# Minibinder design against a putative YhgA-like transposase

The target was the Transposase (putative) YhgA-like domain-containing protein from Clostridia.

Target sequence: MVEFRGRPVHTFPYLVIRLWEYAEAIASGELRELAPLLILLTEEKEEKVLARSRELILASRDEKWRANALSAAITVARRYFPKELLLKFFREELRMLHEADIVQDWINEGFEKGMEKGIEKGIEKGEVRAIREDIVDMLSERLGMVKTGIGKKLAAIDDPAVLRSLHRKSIKVESVEEFSRLLEKV

Starting binder sequence: MSRRFVSKDDAAAVLEHFARALPPGFRARFEPFDDDGDLVSFLVQVNEDGTATVTELSEEDLEALR

Computed backbone of the complex, before any changes:
Amino acid sequence: MVEFRGRPVHTFPYLVIRLWEYAEAIASGELRELAPLLILLTEEKEEKVLARSRELILASRDEKWRANALSAAITVARRYFPKELLLKFFREELRMLHEADIVQDWINEGFEKGMEKGIEKGIEKGEVRAIREDIVDMLSERLGMVKTGIGKKLAAIDDPAVLRSLHRKSIKVESVEEFSRLLEKV
Amino acid sequence: MSRRFVSKDDAAAVLEHFARALPPGFRARFEPFDDDGDLVSFLVQVNEDGTATVTELSEEDLEALR
């Protein structure tokens, strides 16, 4: 049976974990099971936060949980810190995990998956998507319905600098046709 | 400049990886952040074989889970 805040979690329909509310409780050790996520929840991404997560994880006597939690913490931290820094910062913990055969595959898979799905894909994808939506919203609010090829052309543009320039221009153009002409020059 | 808020795809990927540290049978709704007043909610579920699923929940899904 697994517990969270002293409650069994194996059969509950809907325990709700609002991560943004828990940074202090995690950092204090009250919710140490969430320690790998702490760096995600702090405003400043500093090594002292990594150190606190490590301290909380290593306090556990559960070796399997520690290995999984360390893997998760490093993967989450990779979103904010260079790989070389993390390898140095967690050097002893990584050596310990490499000596545990059962965990090696999990570390390799998790680290690679986190990098592939994490910082590069998610942040870039979200930023570009948000700018495209802002452009369409601006044109729609100012100039009326924009259900033409503009959305399709914007979806083909992945450069945030180009999209930000188009967003600034969407504030100034006097017609959807004028904006469409700007898109043709991109 | 701070990168406090990650995309929904980032949150899902983080939760998928983190769920590997959770026991089989674990099931909970995670809300990793409040994106400009819009709740982002995921159902995290760890199967008996230790594999994990993370599903973004729509507003309709949330009503059904109440």

All structures and binding outcomes described here were computed predictions, not laboratory measurements.

Round 1. The binder change D9S came out level with the starting design in the prediction, so the start remained the baseline. It replaced a negative charge in the binder's first helix with a small hydroxyl group. Neither version could be placed reliably on the target, leaving no contacts to compare.

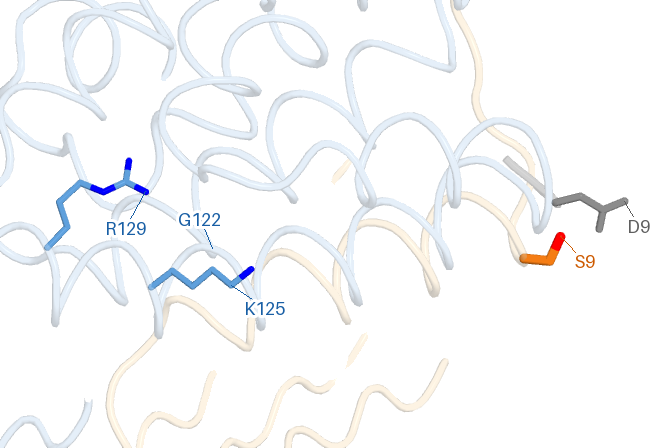
D9S with target G122, K125 and R129, showing the old side chain in gray, the new one in orange and target residues in blue. Here and below, any dashes link polar atoms that lie close in one sampled model; the description keeps to bonds found in a majority of the models.

Round 2. F26V/E31M came out behind the baseline and was dropped. Both changes lay in the binder's first strand, where an aromatic ring became a small branched side chain and an acid became hydrophobic. The binder's position was uncertain before and after, so contacts could not explain the loss.

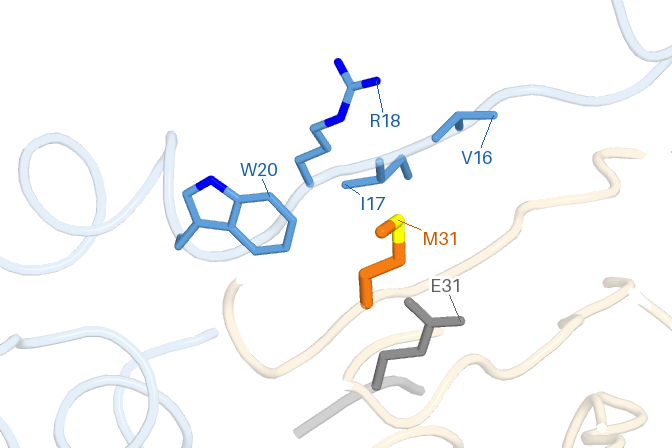
E31M with target V16, I17, R18 and W20.

Round 3. With F18I/A28L, the design fell behind in the prediction, and the baseline stood. The pair removed a ring from the binder's first helix and added bulk to its first strand. Without a dependable model of the complex, the cause was unclear.

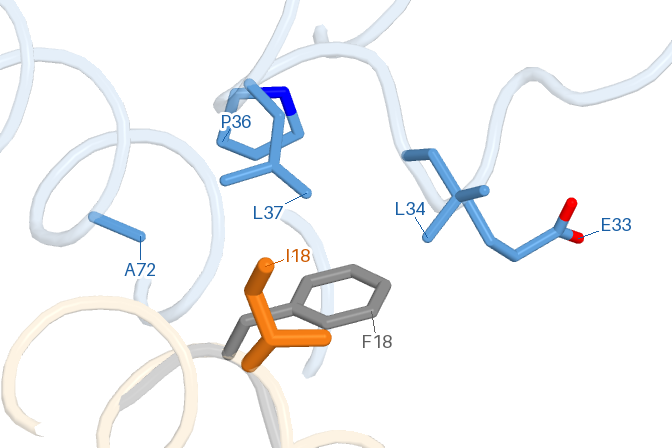
F18I with target E33, L34, P36, L37 and A72.

Round 4. G25W/R27I finished behind the baseline and was discarded. Hydrophobic residues replaced a flexible glycine and a charged arginine in the binder's first strand, but the added nonpolar surface did not produce a well-defined binding mode.

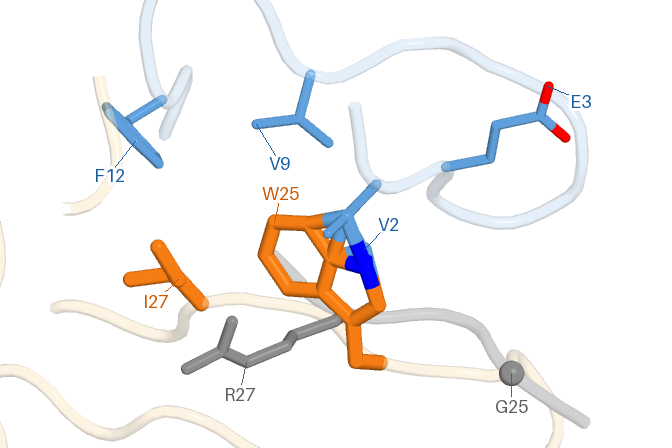
G25W/R27I with target V2, E3, V9 and F12, the old binder laid onto the new pose.

Round 5. The prediction put F18L/L39V about even with the baseline, and neither change was kept. Each made a hydrophobic binder residue smaller, one in the first helix and one in the second strand. Where the binder sat remained unresolved.

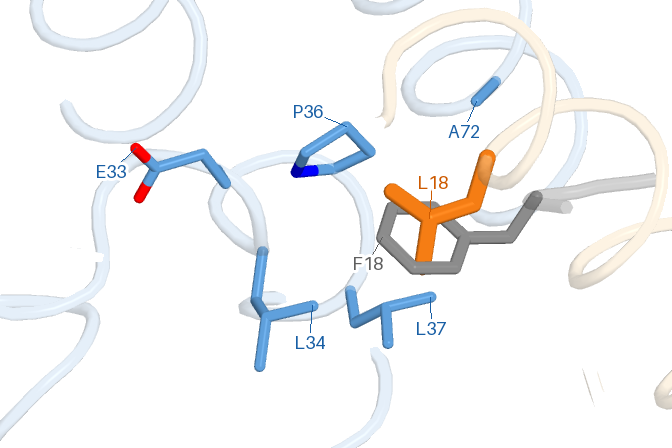
F18L with target E33, L34, P36, L37 and A72.

Round 6. V14I/A21T/R29E came out ahead in the prediction and became the baseline. The binder now had a definite place on the target. In its first helix, I14 rested against target V76 and R79, and T21 against target N68 and A69. In its first strand, E29 lay against target V16 and formed backbone-to-backbone hydrogen bonds with target L15 and I17, as neighbouring strands do in a sheet. The larger helix residues may have filled space along the target's helical surface, and losing the arginine may have eased repulsion near target R18, but no single change could be credited.

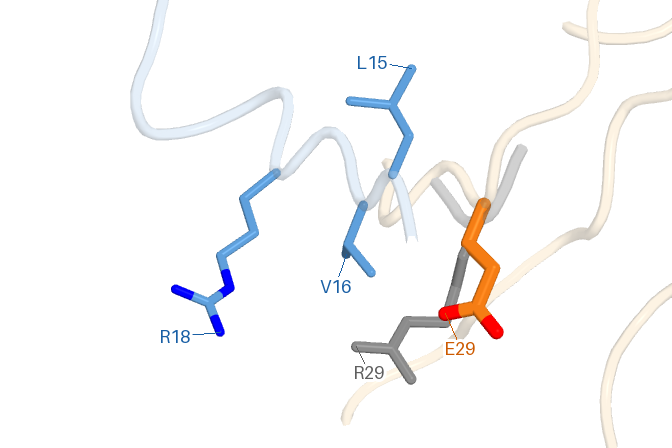
R29E with target L15, V16 and R18.

Round 7. P32L/T53R moved the design far ahead in the prediction, and both changes were carried forward. In the binder's first strand, P32 had only grazed target L19 and L41, whereas L32 settled against L19. Binder position 53, in the third strand, had no lasting contact in either form. Elsewhere, binder T21 gained contact with target W65, and binder F33 with target W20. Proline fits poorly within a regular strand, so its removal plausibly let this stretch lie closer to the target, although it was not tested alone.

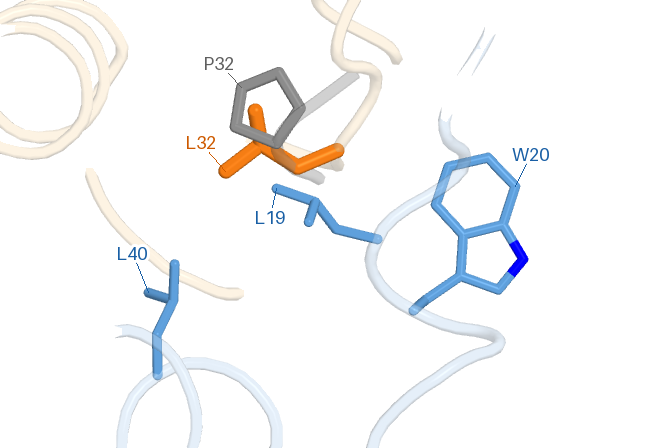
P32L with target L19, W20 and L40.

Round 8. R66N left the prediction about where it was and was not adopted. Neither arginine nor asparagine at the binder's last position held a consistent contact with the target, which may be why losing the charge mattered little.

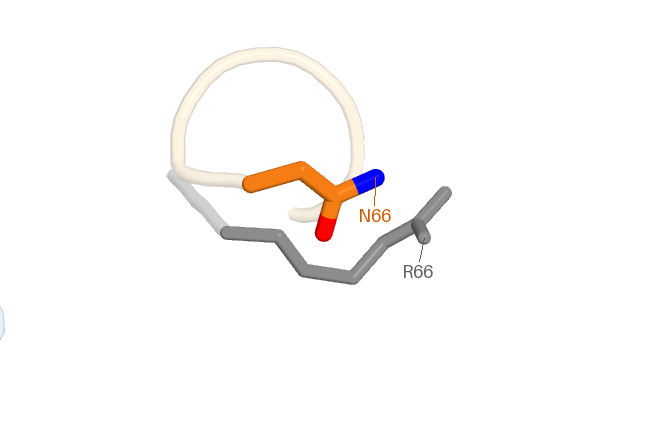
R66N, with no target residue near enough to be drawn.

Round 9. A13E/E31D came out ahead of the baseline and replaced it. In the binder's first helix, A13 had only brushed target R79, while the longer, acidic E13 formed a salt bridge with target R78. In the first strand, binder D31 retained the backbone hydrogen bonds to target I17 and L19 and the contacts with R18 and W20, but gave up the one with V16. The gain could have come from a longer side chain at 13, a more compact acid at 31, or both.

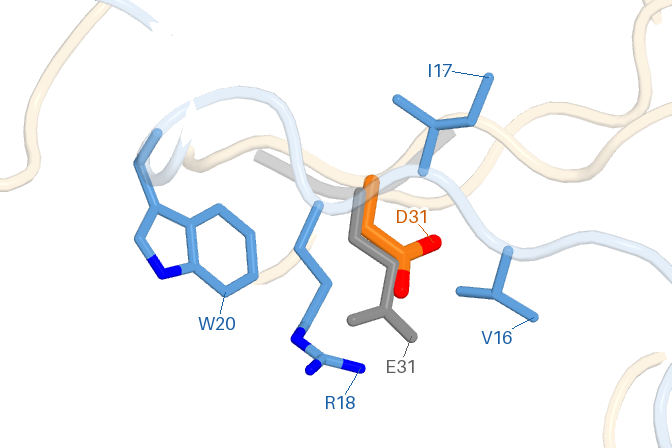
E31D with target V16, I17, R18 and W20.

Round 10. R20K ran level with the baseline, which stayed in place. At this position in the binder's first helix, lysine lay against target N68 and made a backbone hydrogen bond to it, just as arginine had. The two long, positive side chains appeared interchangeable here.

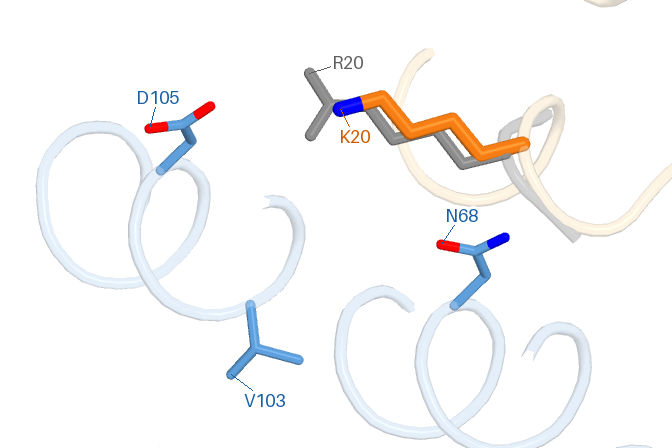
R20K with target N68, V103 and D105.

Round 11. T21L/E29D/F33L landed far behind in the prediction and was dropped. Binder L21 still touched target W65, N68 and A69 but lacked the backbone hydrogen bond to W65, and neighbouring binder R20 lost both its hydrogen bond and its packing with N68. The shorter binder D29 preserved the strand pairing but lost the hydrogen bond to target Y14. Binder L33 still met target W20, though without an aromatic ring. New contacts from binder A28, L32 and R66 to target I17, L19 and V16, respectively, did not compensate. The missing hydrogen bonds and ring were all plausible causes, and could not be separated.

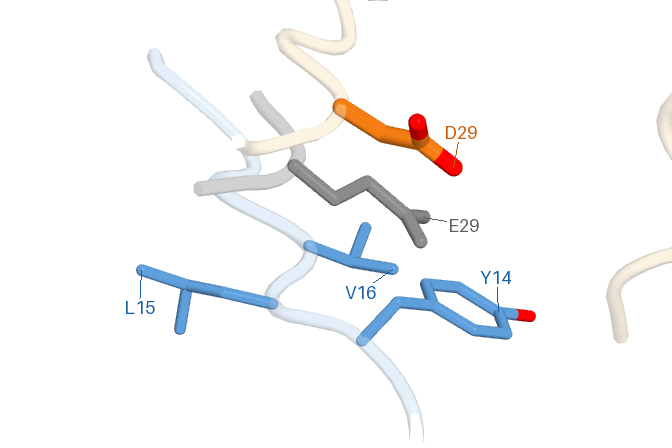
E29D with target Y14, L15 and V16.

Round 12. E13F came out neither ahead nor behind, so the baseline kept E13. The salt bridge with target R78 gave way to a ring lying against target T75 and R79, and binder R27 picked up a contact with target Y14. The new packing may have roughly offset the lost charge pair.

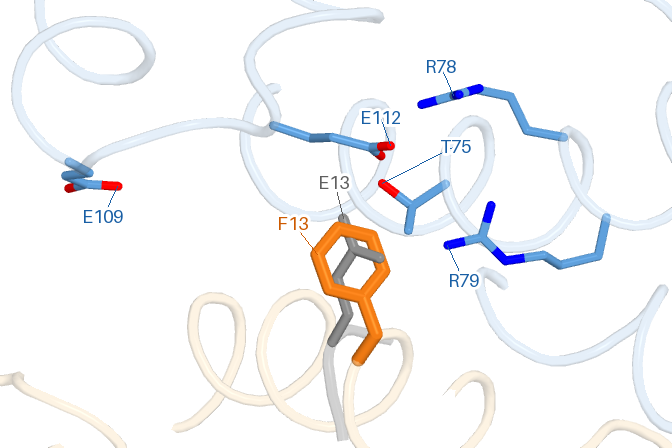
E13F with target T75, R78, R79, E109 and E112.

Round 13. For E13Q/L62A the prediction was about level, and the baseline was retained. Neutral binder Q13 made only glancing contact with target R78, and alanine at 62, in the binder's second helix, gave up a marginal contact with target Y14. Binder R27 and L43 both gained contact with that tyrosine. Together with round 12, this suggested that the salt bridge was dispensable.

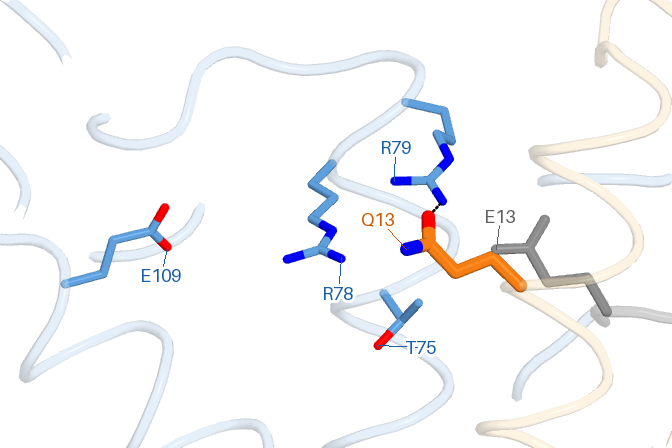
E13Q with target T75, R78, R79 and E109.

Round 14. D10N roughly matched the baseline in the prediction and was not kept. In the binder's first helix, D10 had both leaned on target R79 and formed a salt bridge with it. The similarly sized asparagine preserved only the packing, implying that the charge added little.

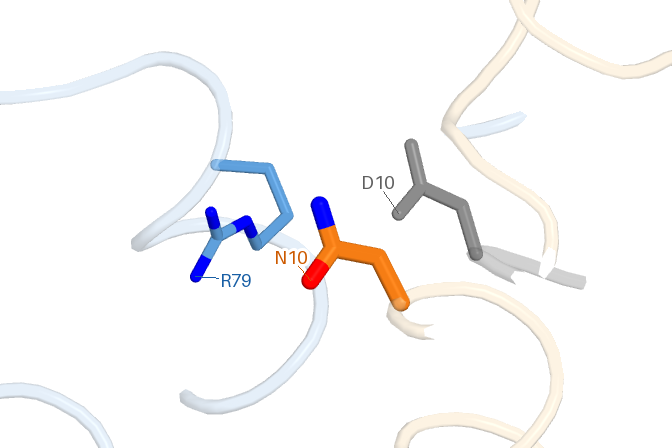
D10N with target R79.

Round 15. V6T/D31P/F33L came out far behind the baseline and was discarded. Binder P31 touched target V16, R18 and W20, but the backbone hydrogen bonds to target I17 and L19 were gone. Proline has no amide hydrogen to donate, so broken strand pairing was a likely contributor. Binder L33 also lost the contact that F33 had made with target W20. In the binder's opening loop, V6 had rested on target L40, whereas the more polar T6 only skimmed target R79. Any of the three changes could have shared in the loss.

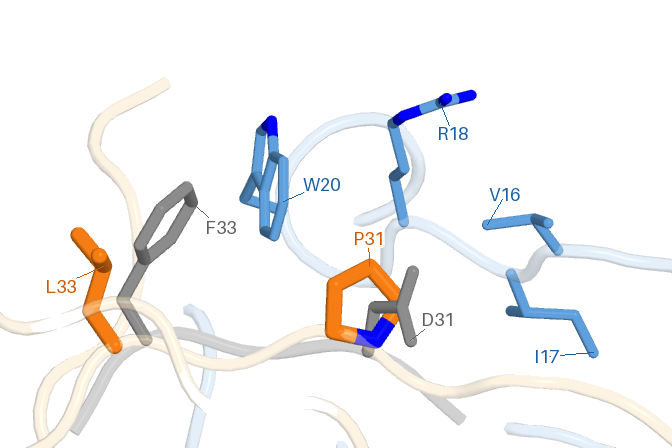
D31P/F33L with target V16, I17, R18 and W20.

Round 16. L39V put the design ahead in the prediction and joined the baseline. Both leucine and valine, in the binder's second strand, lay against target W20. Binder R27 gained contact with target Y14, and binder L32 with target L19, but each contact had also appeared in rounds without a gain, so they did not fully explain this one. Valine's preference for strands may have steadied the sheet. The same change had brought no benefit in round 5, perhaps because it came with F18L or because the binder then lacked a settled position.

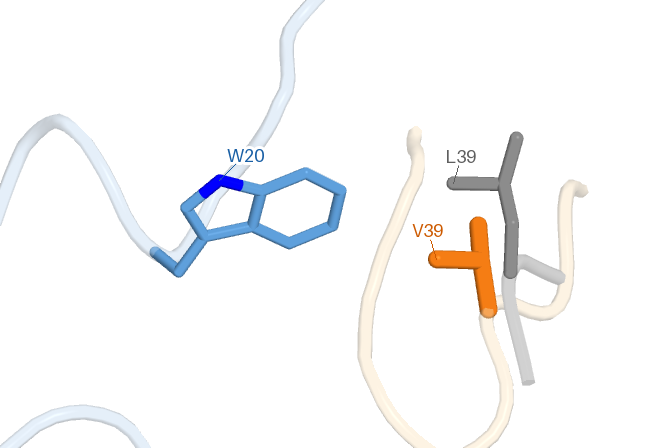
L39V with target W20.

Round 17. A28W fell far behind in the prediction, leaving the baseline as it was. In the binder's first strand, A28 had sat against target L15. Tryptophan reached target I17 as well, but binder S2 lost its backbone hydrogen bond to target E43, and binder R27 and R66 both lost contact with target Y14. The large ring probably could not fit beside the paired strands without displacing other parts of the binder.

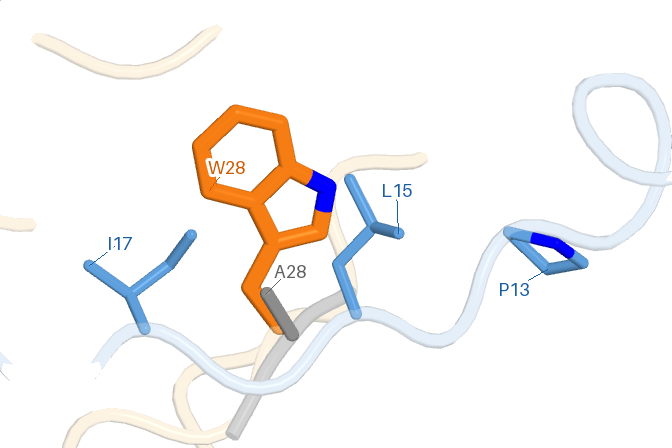
A28W with target P13, L15 and I17.

The best design overall was the baseline from round 16, carrying A13E/V14I/A21T/R29E/E31D/P32L/L39V/T53R. It came out far ahead of the start, with a confidently predicted interface.

Final binder sequence: MSRRFVSKDDAAEILEHFARTLPPGFRAEFDLFDDDGDVVSFLVQVNEDGTARVTELSEEDLEALR

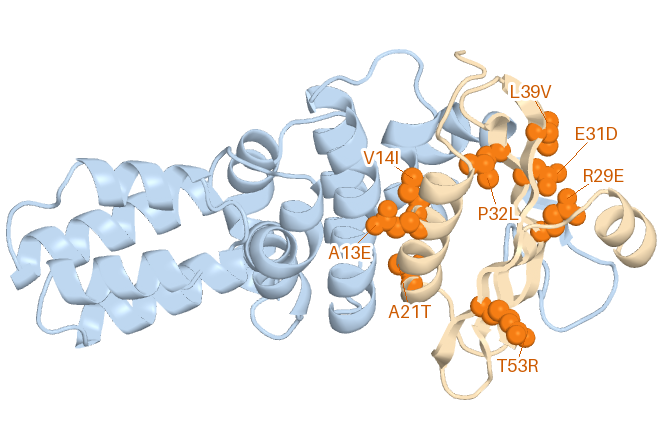
The whole final complex, with the target in pale blue, the binder in pale orange and side chains that differ from the start as orange spheres.

For this target, the predictions favored a binder that paired a strand with the target's strand and laid a helix against its helical surface. Binder E29 and D31 supplied the backbone pairing to target L15, I17 and L19, and glutamate at 29 also made a hydrogen bond to target Y14 that aspartate did not. Around them, the favored binder had a small residue at 28, hydrophobic F30 and L32 against target L19, and aromatic F33 and compact V39 against target W20. Among the retained changes, only L39V was shown to help on its own.

Along the binder's helix, the favored design placed hydrophobic I14 on target V76, a long positive residue at 20 on target N68, and threonine at 21 against target W65, N68 and A69. Binder positions 10 and 13 were more tolerant: acids formed salt bridges with target R79 and R78, but the neutral replacements tried for them did about as well. Binder F5 and V6 covered target L40, and binder F18 lay against target E33, L34, P36 and L37, although their separate contributions were not tested.

The predictions argued most directly against a bulky side chain at binder position 28. They also disfavored combinations that put proline in the paired strand, gave up the hydrogen bonds at binder positions 20, 21 and 29, or replaced the ring at 33 with leucine. Extra contacts were no advantage when they came at the expense of the strand pairing or the hydrogen bonds elsewhere in the interface.